User: Which surface does this minibinder cover? The target is the cellobiose PTS family porter IIB component from Anaerococcus.

Target: MKNVMLICNAGMSSSVMAKKTTKFLQEKGEDIQVDATTVASADKVFTSDKYDLILVSPQIRMKFDEFSKKAEKNNKKLAQVPFNAYAPIPSGVEAMAKIVLENI

Starting binder: SPEEARQEYENYMYNQAGRLAAELGGQSKEFDRLFMEFLRKMNKYFNEYTDKTKEEFYKAGRKLKEYLRRKGLEKYAKYVGVQ

Structure prediction before any mutation:
Amino acid sequence: MKNVMLICNAGMSSSVMAKKTTKFLQEKGEDIQVDATTVASADKVFTSDKYDLILVSPQIRMKFDEFSKKAEKNNKKLAQVPFNAYAPIPSGVEAMAKIVLENI
Amino acid sequence: SPEEARQEYENYMYNQAGRLAAELGGQSKEFDRLFMEFLRKMNKYFNEYTDKTKEEFYKAGRKLKEYLRRKGLEKYAKYVGVQ
């Protein structure tokens, strides 16, 4: 099982995105789980051994440079989620899953 | 502060859009197309706070609300969040 963490601003849409993307990936035969957390909890994500990929939501795009430094320091993979992938509809979920598969 | 108010506004708008998509996403190709255009314009406005990007965002929101009204889904229009 590979684990992905989506870091976001607080909100219900990130949890919905994570659940739908996980379901889509697993229905396609990928053993990948996507979870969501907030900026306030981000530091423990970068230091944890659990996550194979970290995603940055478009809402916190101004944090990407900071998170890139943390990712490099901790040997973590990081990707920016574009706004077209941050929608809990079929095309958005497919786009999010593609980003996961391309960067994991 | 003005920066905190802007961040709260963006968070509110993203959360409301997520609620709308959770209710109606995937049920209609036309909804999905209008919603994705609305979200694209929202993100563009939040990256470039200009009169042009605001106008495009609000126009996309009005198109989405008109769709909801015509389909008898006006109760969901509150989640669009634009005048």

Model: It covers the target's stretch from Phe83 to Ile89, along with Asn9, Gln59 and Arg61. Binder helix 1 meets target Asn9, Gln59 and Pro88, while helix 2 meets target Arg61, Phe83, Asn84 and Ile89. All structures here are computed, and every outcome rests on a predicted score for the interface, with nothing measured.

User: What do Y14M and G18L do together?

Model: This mutant scores far above the start and becomes the parent, the design that further mutations build on. In helix 1, Tyr14 lies against target Gln59, whereas Met14 meets target Phe83 and Tyr86. Leu18 rests on target Pro88, which glycine only grazes. Binder Asn11 loses its hydrogen bond to target Asn9. Better cover of nonpolar surface may explain the gain, but neither mutation can be credited alone.

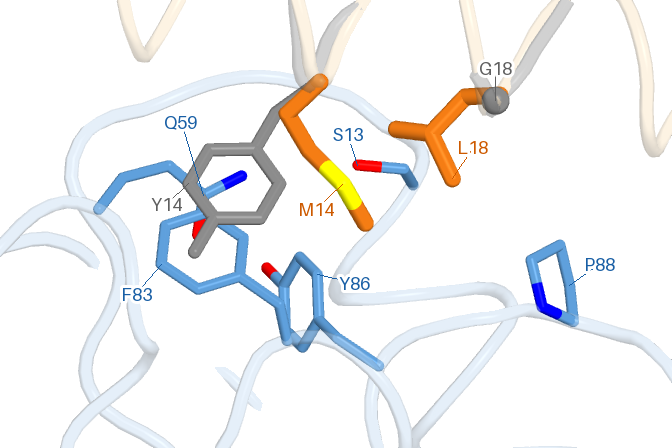
Y14M and G18L, with old side chains in gray, new ones in orange, and target Ser13, Gln59, Phe83, Tyr86 and Pro88 in blue. The close-ups each come from a single predicted structure, whose polar contacts are dashed; only those that persist from model to model count as bonds in the text.

User: How about N11Q with M14Y?

Model: The pair scores far below the parent and is dropped. Gln11 in helix 1 leans on target Gln59, which Asn11 hardly reaches. Tyr14 keeps methionine's partners, adds target Gln59 and hydrogen-bonds to the backbone of target Tyr86. In helix 2, however, Arg40 leaves target Asn84 and Met42 leaves target Phe83, which may outweigh those additions.

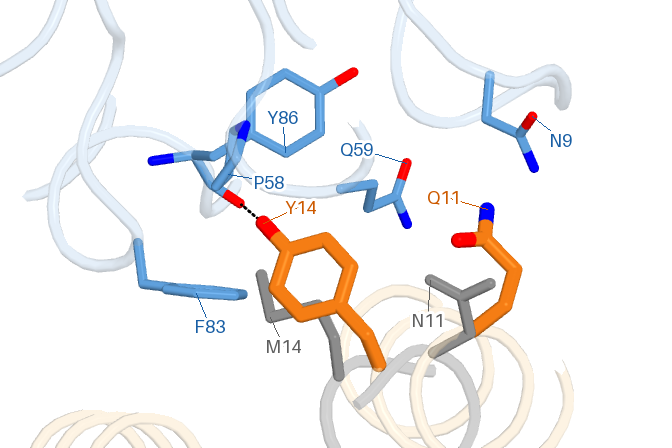
N11Q and M14Y near target Asn9, Gln59, Phe83 and Tyr86.

User: And F46I?

Model: It scores below the parent, so Phe46 stays. Both residues touch target Phe83 from helix 2, but the mutant lacks the backbone hydrogen bond to target Arg61. Helix 1 gains contacts, while binder Met36 loses target Ser91 and Gly92. Isoleucine branches close to the backbone and may seat helix 2 less well.

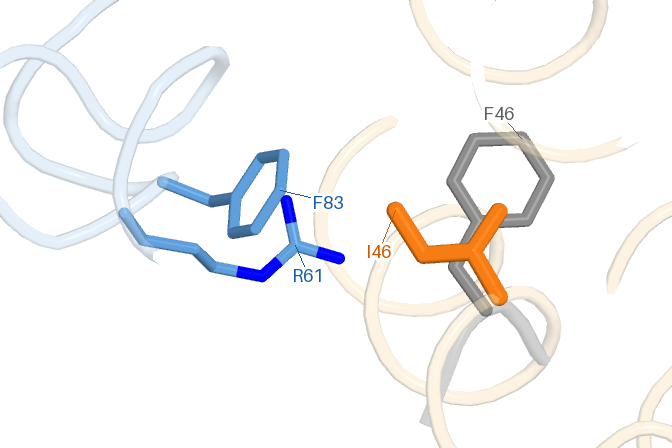
F46I beside target Arg61 and Phe83.

User: What happens with M14I and N43D?

Model: The score falls far below the parent's. Ile14 keeps target Phe83 but trades Tyr86 for Gln59. In helix 2, Asp43 still touches target Pro82 and Phe83, but loses asparagine's hydrogen bond to the Phe83 backbone. Aspartate cannot donate such a bond, a plausible cost, although the two mutations are not separated.

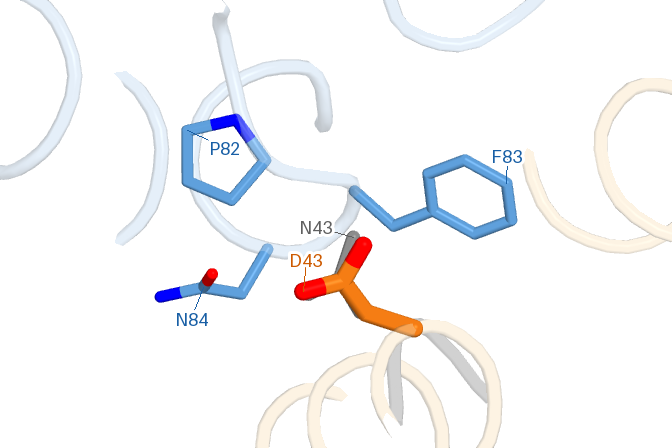
N43D with target Pro82, Phe83 and Asn84.

User: What about E10Q, L39F and R40V?

Model: This mutant scores above the parent, and all three mutations carry forward. The binder shifts position. In helix 2, Leu39 contacts target Phe83 and Asn84, whereas Phe39 lies over target Tyr86, Ala87 and Pro88. Val40 keeps arginine's contact with target Asn84 and adds Phe83, and binder Asn43 gains a hydrogen bond to target Gln59. In helix 1, Glu10's salt bridge to target Arg61 goes, and Gln10 has no steady partner. Broader nonpolar packing may more than repay that loss.

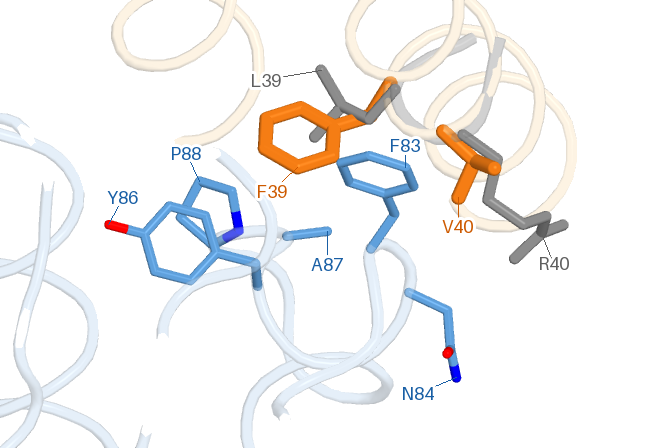
L39F and R40V with target Phe83, Asn84, Tyr86, Ala87 and Pro88.

User: How do M14Y and D32Y fare?

Model: They score far below the parent. There, Met14 only brushes target Ser13 and Gln59, and Asp32 in helix 2 sits against target Ile89. The mutant cannot be placed reliably on the target, so no new contacts are available to explain the drop.

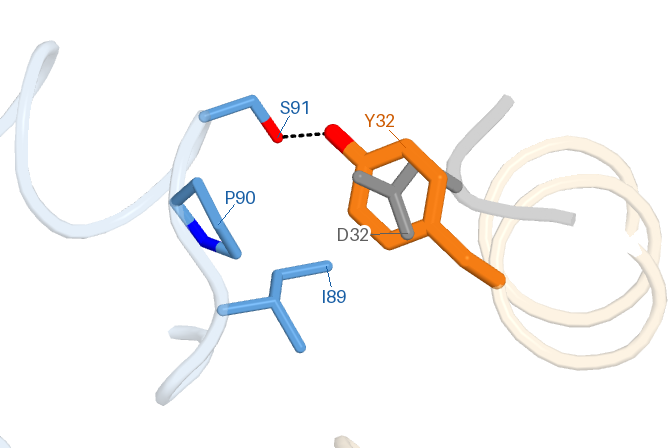
D32Y near target Ile89, Pro90 and Ser91.

User: And M14Y alone?

Model: It scores about level with the parent, which keeps Met14. The tyrosine reaches target Tyr86, and binder Gln7 gains a hydrogen bond to target Asn9, without clear benefit. This suggests that the previous drop comes from D32Y, alone or in combination.

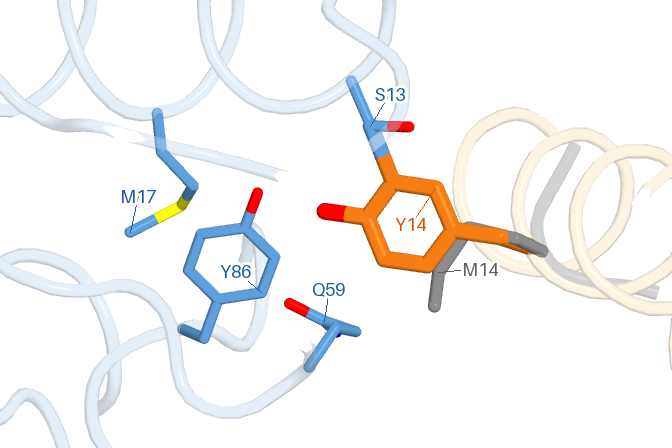
M14Y among target Ser13, Met17, Gln59 and Tyr86.

User: What comes of A21L, D32F and N47S?

Model: Together they score far below the parent. In the parent, Ala21 of helix 1 touches target Pro88, while Asp32 and Asn47 of helix 2 touch target Ile89 and Phe83 respectively. The mutant's placement is too uncertain to read. An aromatic ring at binder position 32 is again a suspect, but either other mutation could contribute.

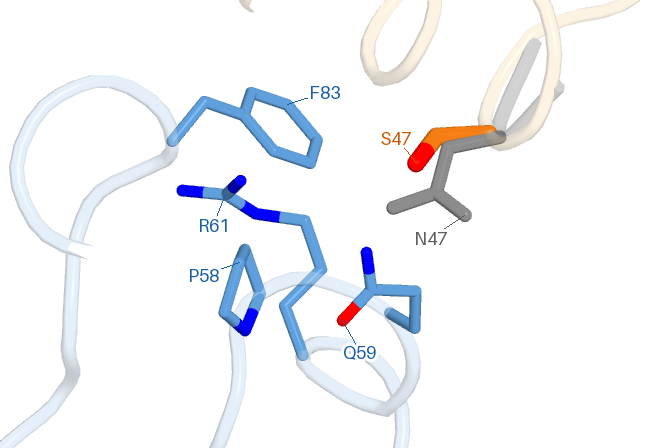
N47S with target Pro58, Gln59, Arg61 and Phe83.

User: What does L18F do?

Model: It scores far above the parent and takes its place. Leu18 touches target Met12, Ser13 and Pro88. Phe18 gives up Met12, keeps the other two and extends to Val16 and Met17 on a target helix. The broad ring probably bridges that helix and the Pro88 loop, shielding nonpolar surface on both from water.

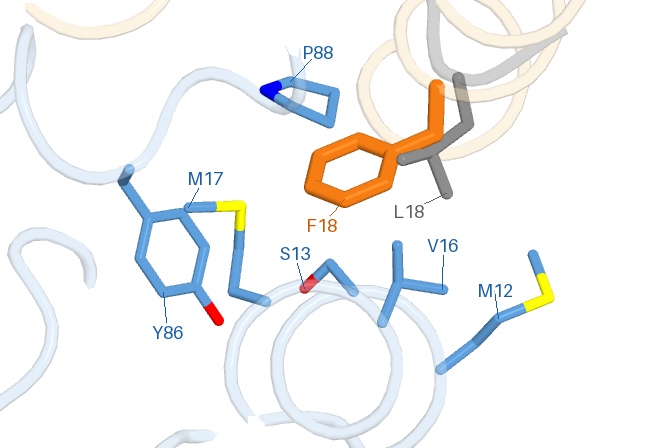
L18F among target Met12, Ser13, Val16, Met17 and Pro88.

User: How about D32A with N43E?

Model: That mutant lands far below the parent. Ala32 nearly loses touch with target Ile89, and Glu43 stays on target Phe83 but lacks asparagine's hydrogen bond to target Gln59. Binder Val40 and Lys44 also come off Phe83. Helix 2 seems to loosen, though either mutation could be responsible.

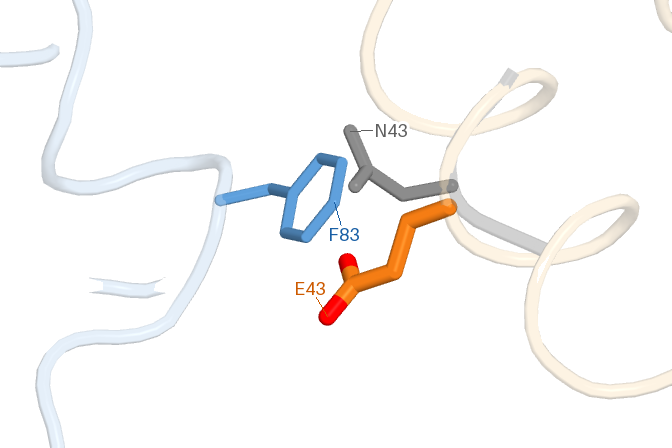
N43E beside target Phe83.

User: And F18G?

Model: It scores below the parent. Without a side chain, binder position 18 loses target Ser13, Val16 and Met17 and only skims Pro88. Binder Met14 picks up target Met12, apparently too little to replace the ring's packing.

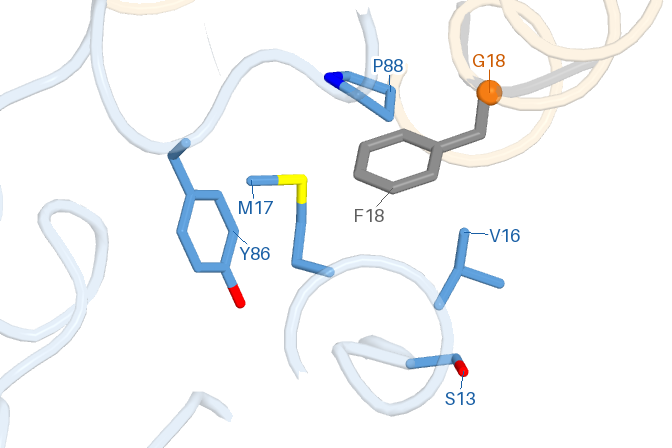
F18G with target Ser13, Val16, Met17 and Pro88.

User: What about D32E and F39L?

Model: The pair scores far below the parent. Glu32 moves from target Ile89 to Pro90 and Ser91, hydrogen-bonding to that serine. Leu39 touches target Asn84 in place of Tyr86, Ala87 and Pro88. The whole binder shifts, and its Phe35 loses target Pro88. The new polar contacts probably fail to make up for uncovering the loop, but the blame cannot be divided.

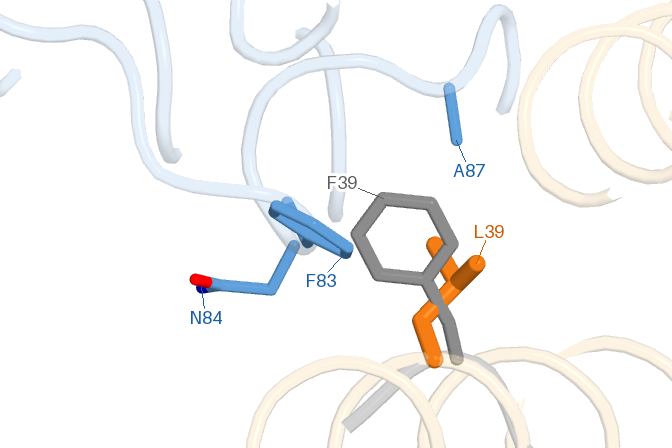
F39L near target Phe83, Asn84 and Ala87.

User: How does F35E fare?

Model: Its score is far below the parent's. Phe35 in helix 2 lies against target Pro88 and Ile89, whereas glutamate scarcely reaches Ile89. Binder Phe39 also loses target Tyr86. A charged group prefers water and is likely a poor partner for these nonpolar loop residues.

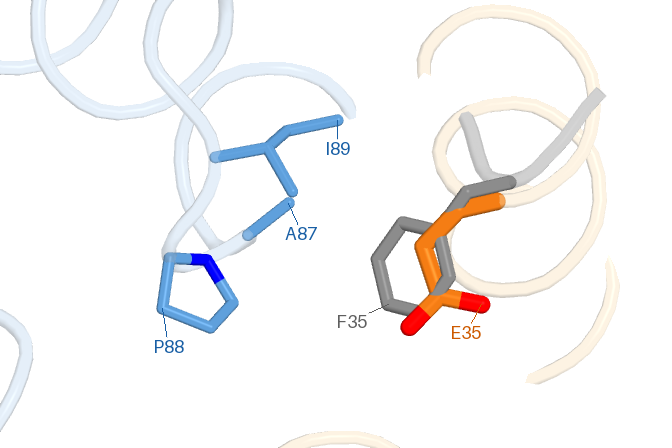
F35E beside target Ala87, Pro88 and Ile89.

User: And K44R?

Model: The score is essentially unchanged, and Lys44 stays. Either side chain rests on target Phe83 from helix 2. Both have a long carbon stem and a positive tip, so they presumably do the same job.

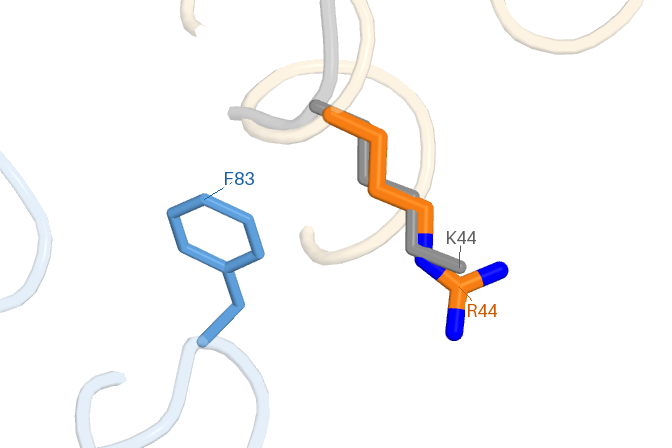
K44R next to target Phe83.

User: What does F35W do?

Model: It scores far below the parent. Trp35 keeps target Pro88 and Ile89 and adds Ala87, but binder Phe39 loses target Tyr86 and Pro88, and binder Val40 loses target Phe83. The larger ring may displace its neighbors along helix 2. Taken with F35E, this suggests that both size and nonpolar character matter here.

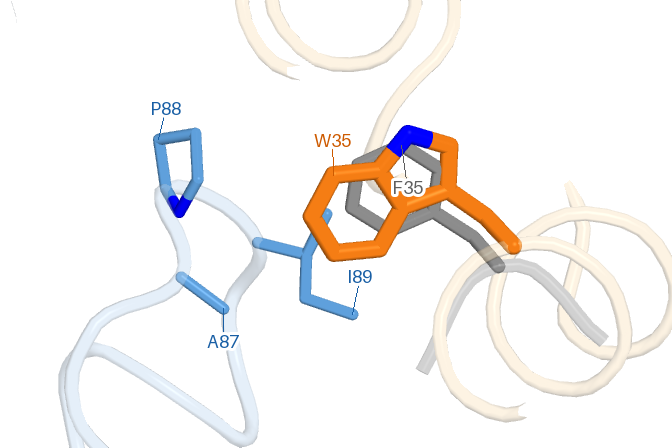
F35W with target Ala87, Pro88 and Ile89.

User: What happens with M14E, F18L and D32G?

Model: This mutant scores far below the parent. Glu14 hydrogen-bonds to target Gln59, which methionine only brushes, and touches target Phe83. Leu18 meets target Tyr86 instead of the ring's partners, and Gly32 all but loses target Ile89. The binder shifts, with its Phe35, Met36 and Phe39 shedding contacts. Undoing L18F probably accounts for part of the fall.

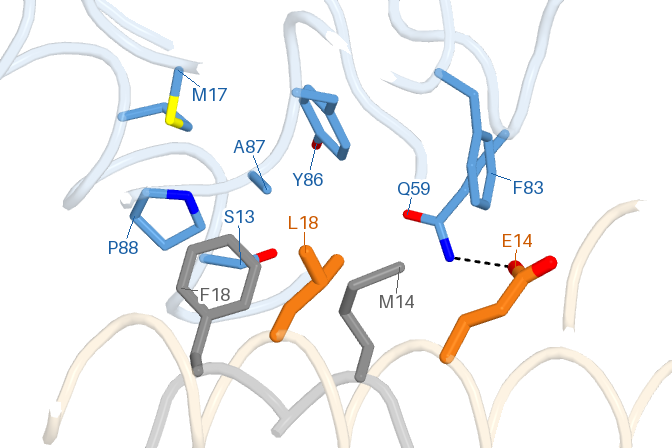
F18L and M14E among target Ser13, Met17, Gln59, Phe83, Tyr86 and Pro88.

User: And F18Y with N47W?

Model: They score about even with the parent and are not kept. Tyr18 preserves phenylalanine's contacts and adds a hydrogen bond to the backbone of target Tyr86. Trp47 meets target Arg61 and Met62, where Asn47 meets target Phe83, and binder Phe39 loses target Pro88. Both mutations may be neutral, or their effects may cancel.

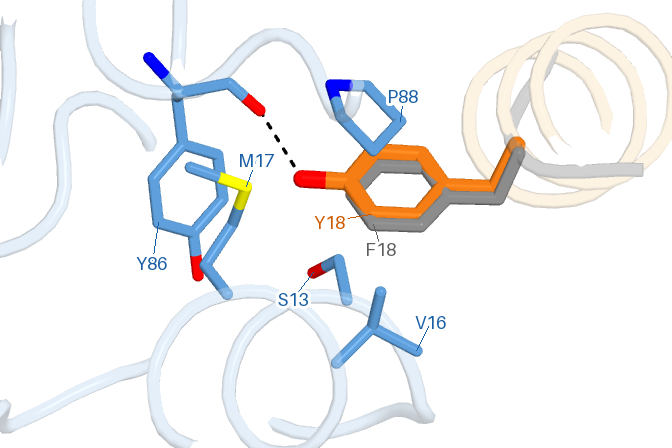
F18Y with target Ser13, Val16, Met17, Tyr86 and Pro88.

User: Which design comes out best overall?

Model: The parent established by L18F, which scores far above the start and has a confidently predicted interface. Relative to the start, it carries E10Q, Y14M, G18F, L39F and R40V.

Its sequence: SPEEARQEYQNYMMNQAFRLAAELGGQSKEFDRLFMEFFVKMNKYFNEYTDKTKEEFYKAGRKLKEYLRRKGLEKYAKYVGVQ

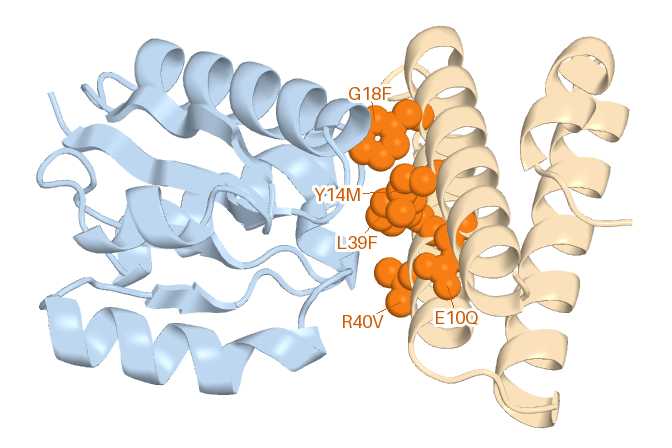
The final complex, with the target in pale blue, the binder in pale orange and side chains that differ from the start as orange spheres.

User: So what does this target want from a binder?

Model: The predictions favor aromatic rings gathered around target Pro88. Binder Phe18 links it to target Ser13, Val16 and Met17, Phe35 covers it along with target Ile89, and Phe39 extends to target Tyr86 and Ala87. Single mutations support Phe18 and Phe35, while the case for Phe39 rests on combined ones. Tyrosine may also serve at position 18.

Around those rings, the favored binder has a small Ala21 against target Pro88, Asp32 against target Ile89, and nonpolar Met36 across target Asn84, Ala87 and Ile89. Its Val40, Asn43, Lys44 and Asn47 surround target Phe83, with the Asn43 amide hydrogen-bonding to target Gln59. Binder position 44 accepts arginine, and position 14 accepts tyrosine in at least one parent.

The predictions disfavor glycine at binder position 18, glutamate or tryptophan at 35, and isoleucine at 46. Mutants that replace Asp32 or make position 43 acidic all score far below their parents, though each carries other mutations too. Added hydrogen bonds bring no predicted gain where packing elsewhere is lost.